Interviewer: The target is a KTSC domain-containing protein from Xanthomonadales: MITPSIPLKPVQSSQIAAIGHDPATSRMAIRFADKAGKRGALYHYSGVSADVFAALAGAESVGSHFYRHIKPHADLYPYTRIDETTATQATAAGQA

The starting design is a 69-residue minibinder: QNLKGYSARDVREKMDIVAGGETEEELEPALDWILEIQAPDDPARAREIRRELRKYWRRVMRRRRAARQ

This is the structural model for those sequences.
Amino acid sequence: MITPSIPLKPVQSSQIAAIGHDPATSRMAIRFADKAGKRGALYHYSGVSADVFAALAGAESVGSHFYRHIKPHADLYPYTRIDETTATQATAAGQA
Amino acid sequence: QNLKGYSARDVREKMDIVAGGETEEELEPALDWILEIQAPDDPARAREIRRELRKYWRRVMRRRRAARQ
Repeated sequence: MITPSIPLKPVQSSQIAAIGHDPATSRMAIRFADKAGKRGALYHYSGVSADVFAALAGAESVGSHFYRHIKPHADLYPYTRIDETTATQATAAGQA
Repeated sequence: QNLKGYSARDVREKMDIVAGGETEEELEPALDWILEIQAPDDPARAREIRRELRKYWRRVMRRRRAARQ
């Protein structure tokens, strides 16, 4: 099954450009901010309940909240980078 | 703050990120992440940003220590 896209909503953050959630599958999408001539990476996180997403989306600082509460817990929120090329060629990358 | 080129919101976010760590072991990965995402092309500017955020972090740690006496 192809991983469905998750609609993104822009956020006010120097680290994160946009976030989105699919409550039916408990998946969260994060597009990280652009870095010096490169489009920000897109990641999907699993195990993200509606409550966890709402805490992130409602945080005073989305970037700070992500760094403190989500990024350190890959065991709770396994993640994968979404390949956005037009080909199936894989591009390996770490979490942003 | 001497973080020219960033909005006040962006500066506050960076400060919140570094203030979440209470040891240098926690601080350094935070600084690395901040600069990985928002790295200026100029290494001297990157060093300046890291220096200013570390300076801020030390002030926060001093205030927290004082508040616990």

How does it sit?

Designer: Two of its three helices face the target. On helix 1, E13 hydrogen-bonds to the target's S13, S14 and S61 and to nearby backbone, while I17 rests against S64 and Y67. On helix 2, W33 lies among the target's Q15, F32, F66, Y67 and K71, A30 meets Y67, and Q38 bonds to the backbone of S14. Every structure here is computed, and every verdict reflects a prediction about the interface, not a measured affinity.

Interviewer: Each mutant is compared with the working design, the best so far. What does E25K do?

Designer: It is predicted to be severely damaging, leaving no reliable pose. E25, on helix 2, has no steady contact with the target, so contacts don't explain this. The charge reversal might unsettle the binder itself.

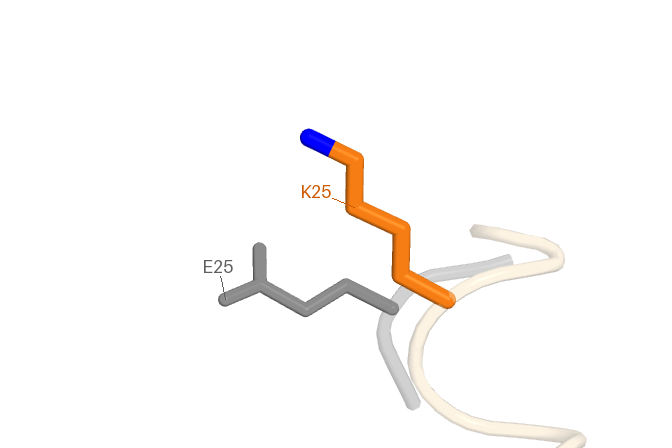
E25K laid onto the earlier pose, with no target residue near enough to draw; close-ups show old side chains gray, new ones orange and target residues blue. These views use one predicted model apiece and draw its polar contacts as dashes; a bond that most other predictions lack is treated as absent in the text.

Interviewer: And G20Y, on helix 1?

Designer: This too is predicted to be very damaging. Glycine only grazes the target's R68, and with tyrosine no convincing complex forms. There may be no room for a ring.

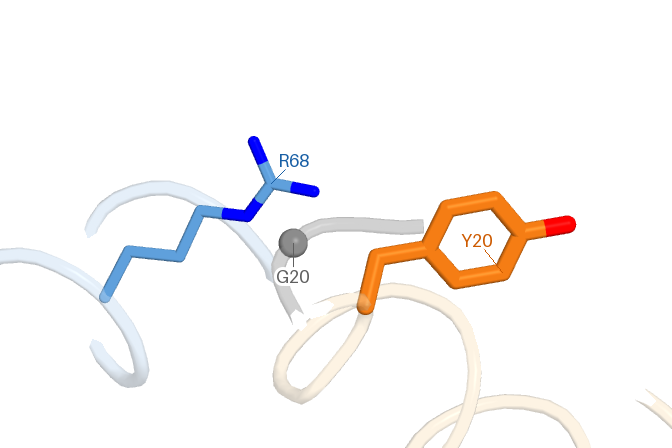
G20Y beside the target's R68.

Interviewer: What about R12K, P29E and R45K together?

Designer: That mutant is predicted to be advantageous and becomes the working design. Positions 12 and 45 make no steady target contact before or after, and position 29 just brushes the target's Y67 either way. These contacts don't account for the gain, and no single swap can take the credit.

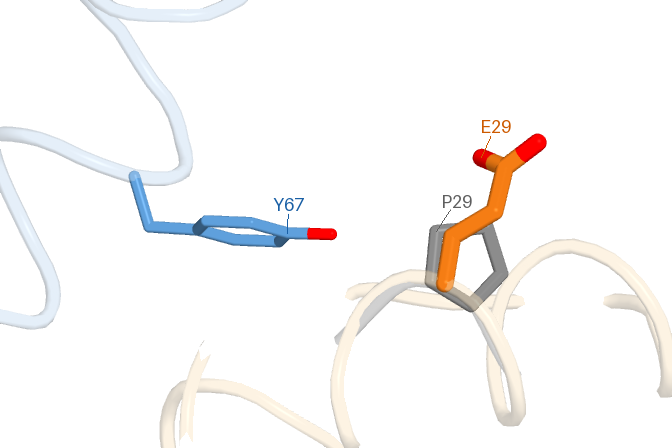
P29E beside the target's Y67.

Interviewer: How does G20Y fare on this new background?

Designer: Again it is predicted to be strongly damaging. The glancing contact with the target's R68 gives way to an uncertain pose, which fits a shortage of space on both backgrounds.

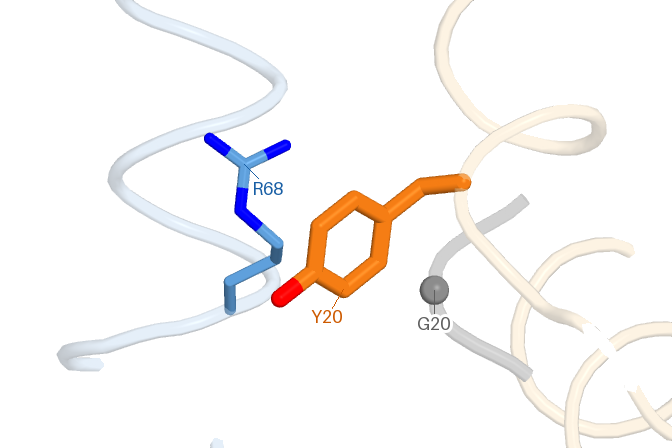
G20Y with the target's R68.

Interviewer: Suppose we combine E13S, E36V and Q38L.

Designer: The combination is predicted to be highly damaging, with no dependable pose. It removes E13's carboxylate, E36's salt bridge to the target's K35, and the Q38 amide that bonds to S14's backbone. Serine is short, and valine and leucine side chains cannot hydrogen-bond, but the blame can't be divided.

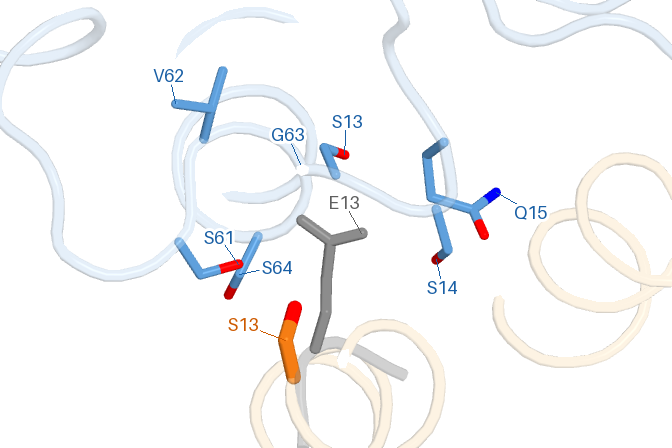
E13S laid onto the earlier pose, near the target's S13, S14, Q15, S61 and G63.

Interviewer: And R9H with E36W and Q38W?

Designer: These are also predicted to be very damaging. R9 had leaned on the target's Q12, while E36 and Q38 made polar links to K35 and S14. No clear pose survives. Two tryptophans may crowd this polar edge, though the histidine could contribute.

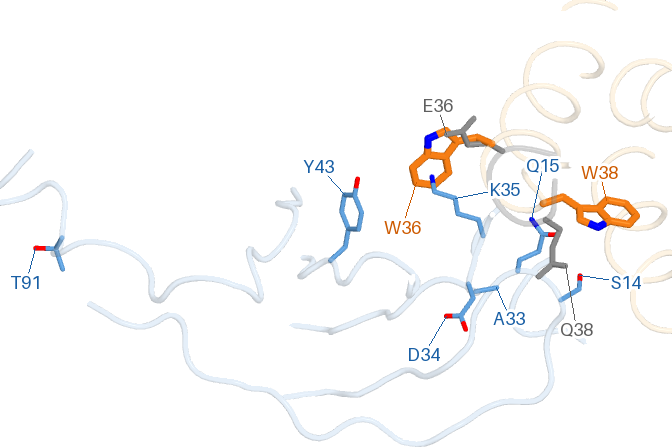
E36W and Q38W near the target's S14, Q15, D34 and K35.

Interviewer: What happens with E13Q alone?

Designer: It is predicted to be severely damaging, and the binder loses its defined placement. Glutamate accepts hydrogen bonds from the target's serines and backbone. Glutamine has nearly the same shape, but drops the charge and turns an acceptor into a donor. I infer that this cluster of donors needs a carboxylate.

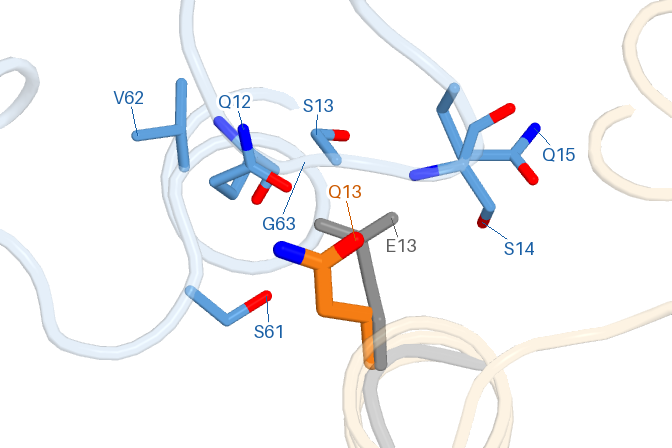
E13Q laid onto the earlier pose, near the target's S13, S14, S61 and G63.

Interviewer: Next door is K14M.

Designer: That swap is predicted to be strongly advantageous, and it joins the working design. Lysine hydrogen-bonded to the target's S14, which methionine only skims. Elsewhere, I17 gains contact with the target's G63 and Q38 bonds to Q15. E13's bond to Q15's backbone, E36's backbone bond to K35 and Q38's packing on S14 all go. Perhaps shedding a charge at the interface lets the helices settle better.

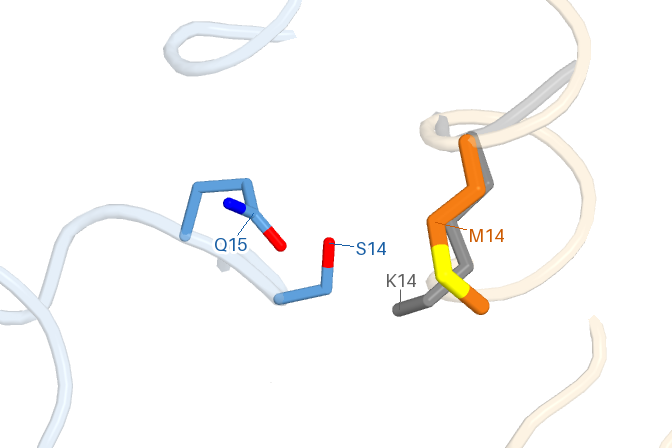
K14M beside the target's S14 and Q15.

Interviewer: How about K12R, I34S and Q38E?

Designer: Together they are predicted to be highly damaging, and the pose becomes unreliable. In the working design, K12 now pairs with the target's E60, I34 lightly touches Q15, and Q38 bonds to Q15 and S14's backbone. Glutamate cannot donate hydrogen bonds as glutamine does, and serine may weaken the binder's core, but neither swap is isolated.

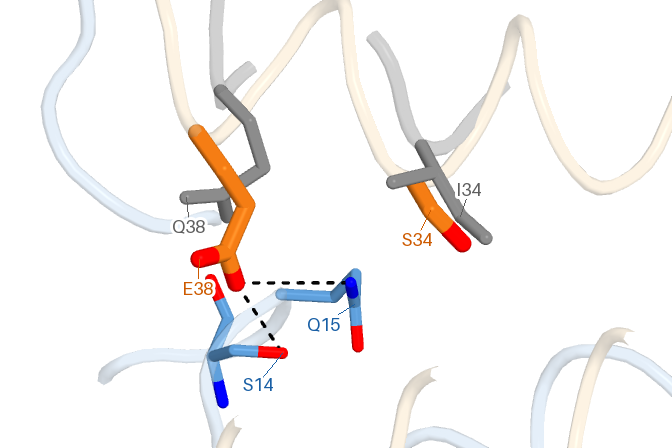
Q38E and I34S near the target's S14 and Q15.

Interviewer: And A66L, on helix 3?

Designer: It is predicted to be tolerated, with essentially no change. Neither alanine nor leucine makes steady contact with the target. The working design keeps alanine.

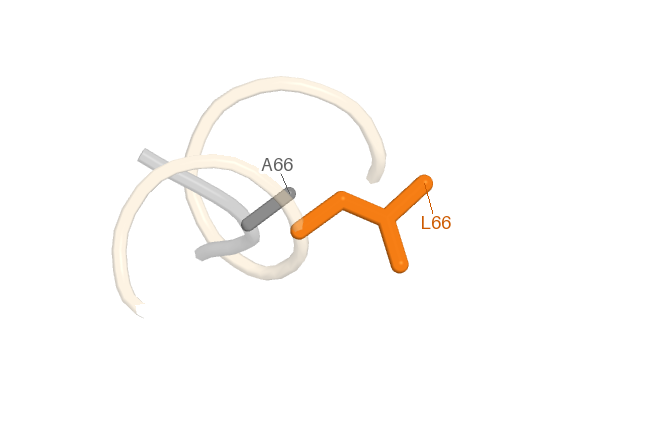
A66L, with no target residue near enough to draw.

Interviewer: What comes of E29F, A30S and D41A?

Designer: This mutant is predicted to be damaging, though less drastically than the earlier losses. Position 29 goes from grazing the target's Y67 to packing against Y67 and K71. S30 keeps alanine's contacts, and loop position 41 loses its faint touch on A36. Amid other shifts, I17 leaves the target's G63 and Q38 loses its bond to Q15. The added ring may come at the cost of fit elsewhere.

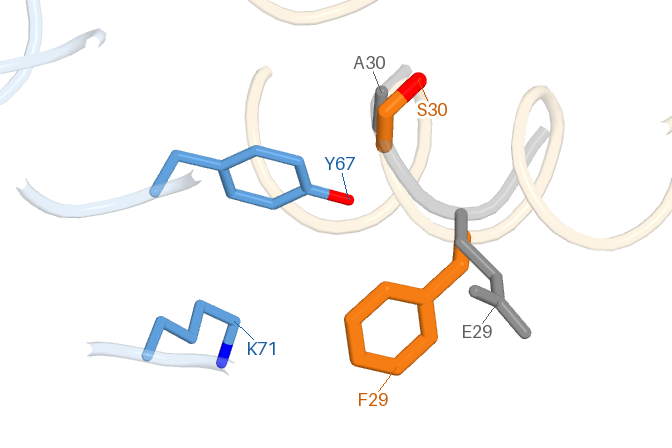
A30S and E29F beside the target's Y67 and K71.

Interviewer: Back at position 13, what about E13N?

Designer: Asparagine is predicted to be very damaging. No trustworthy pose replaces glutamate's network with the target's S13, S14, S61 and G63. Like glutamine it lacks the charge, and it is shorter as well.

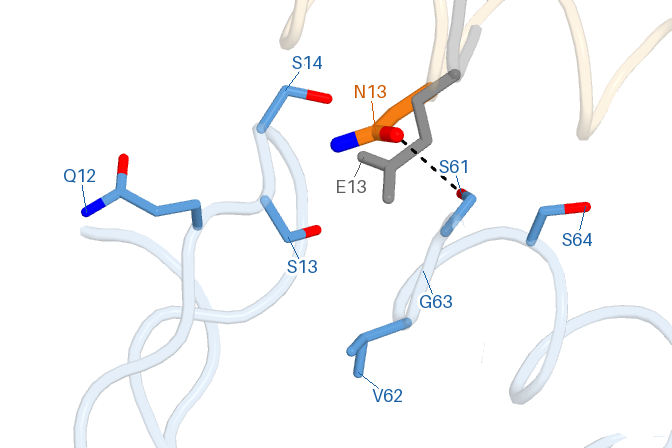
E13N near the target's S13, S14, S61 and G63.

Interviewer: And E13T?

Designer: Threonine is likewise predicted to be severely damaging, with no settled pose. One hydroxyl on a short side chain probably cannot serve the several target donors that the carboxylate gathers.

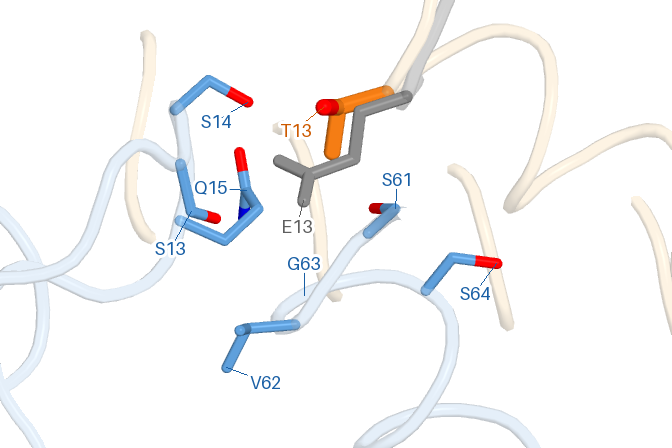
E13T near the target's S13, S14, S61 and G63.

Interviewer: What does I34Y do on helix 2?

Designer: It is predicted to be strongly damaging. Isoleucine has only a slight contact with the target's Q15, yet tyrosine leaves the placement uncertain. That contact explains little; the larger ring might disturb packing between the binder's helices.

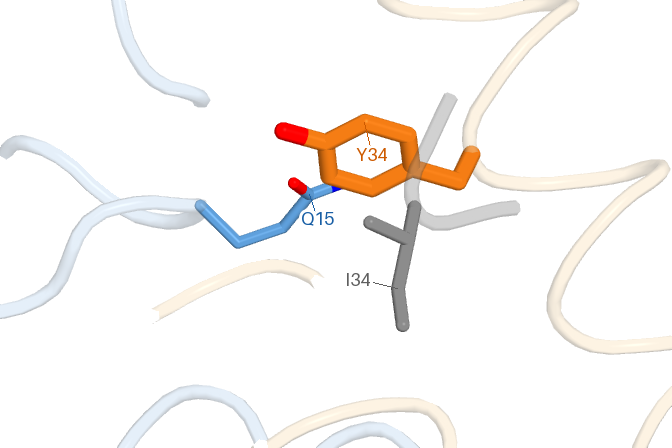
I34Y beside the target's Q15.

Interviewer: And Q38R?

Designer: Arginine is predicted to be highly damaging, although the binder still docks. It keeps the bond to the target's S14 backbone, packs against S14 and reaches D34's backbone, but gives up the bond to Q15. The new contacts apparently don't compensate.

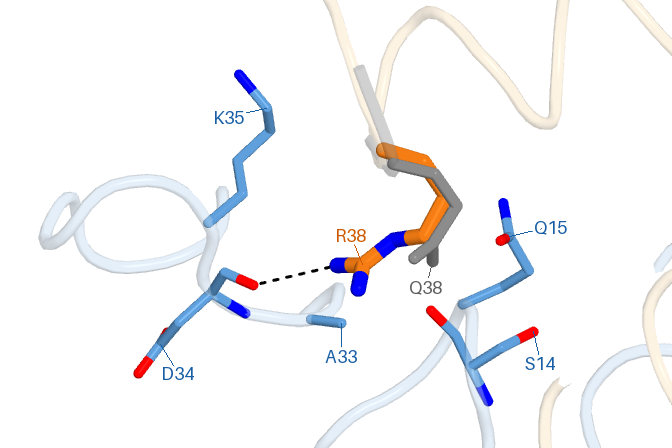
Q38R among the target's S14, Q15, D34 and K35.

Interviewer: Take R9E, A30F and W33Q together.

Designer: The trio is predicted to be very damaging, yielding no credible pose. R9 had bonded to the target's Q12, A30 sat close against Y67, and W33 covered the aromatic patch of F32, F66 and Y67. Losing tryptophan's broad surface is a plausible cause, but so is the bulk at 30 or the reversed charge at 9.

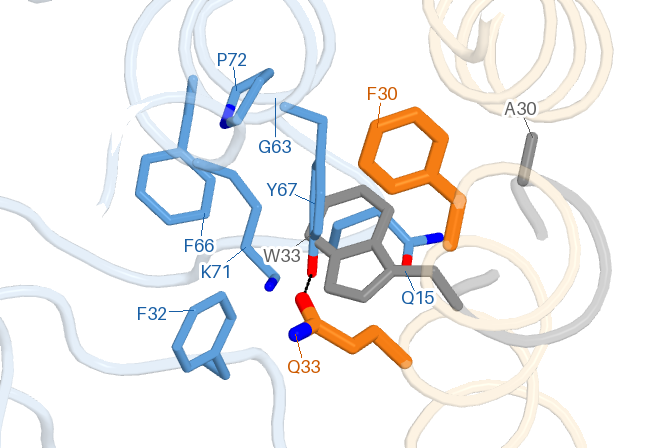
W33Q and A30F near the target's F32, F66, Y67 and K71.

Interviewer: What about D16M, A19K and A30T?

Designer: They are predicted to be strongly damaging. Position 16 trades a backbone bond to the target's R68 for packing on E60 and S61, and position 19 loses its light touch on R68. T30 adds a hydrogen bond to Y67, while E13 stops packing against G63. Removing an acid and adding a base near R68 may be unfavorable, though the swaps can't be separated.

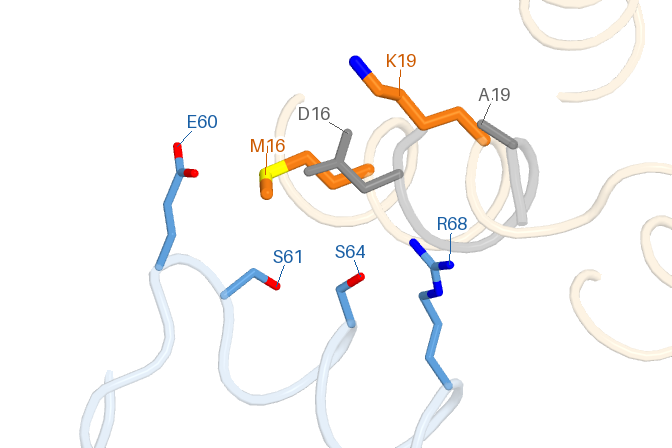
D16M and A19K near the target's E60, S61, S64 and R68.

Interviewer: And Q38N?

Designer: Asparagine here is predicted to be severely damaging. It keeps the bond to the target's Q15 and touches K35, but misses S14's backbone. I17 also shifts from the target's G63 to Q15, and E36 loses its salt bridge to K35. Since arginine and asparagine each keep only one of the two original bonds, glutamine seems to have the length and chemistry for both.

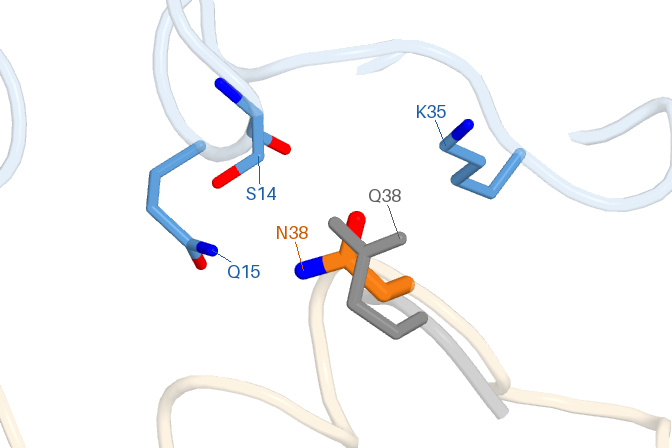
Q38N near the target's S14, Q15 and K35.

Interviewer: Which design comes out best?

Designer: The one carrying R12K, K14M, P29E and R45K, predicted to be far better than the start, with a confidently modelled interface: QNLKGYSARDVKEMMDIVAGGETEEELEEALDWILEIQAPDDPAKAREIRRELRKYWRRVMRRRRAARQ

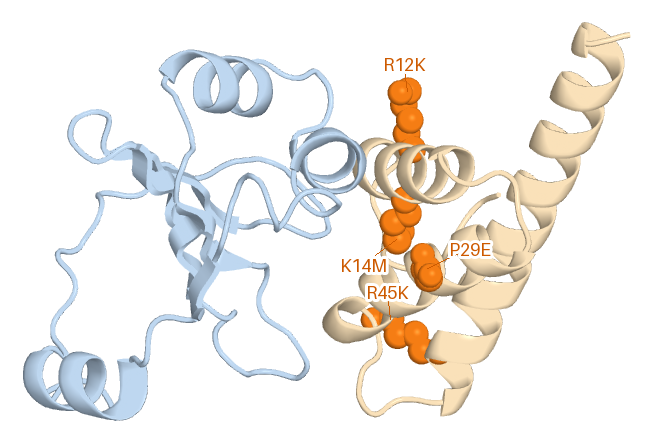
The final complex, with the target pale blue, the binder pale orange and side chains that differ from the start as orange spheres.

Interviewer: So what does this target want from a binder?

Designer: The predictions favor glutamate at binder position 13, facing the target's serines and backbone, and glutamine at 38, bridging S14 and Q15. At 14 they prefer methionine to lysine.

The best model also sets W33, I17, I37 and A30 against the surface around the target's F32, F66 and Y67, with salt bridges from K12 to the target's E60 and from E36 to its K35. That suggests a hydrophobic center with complementary charges at the rim, though none of these positions is tested alone.

The predictions argue against neutral replacements at 13, arginine or asparagine at 38, tyrosine at 20 or 34, and lysine at 25. They also give no reason to chase extra contacts at the expense of the existing fit.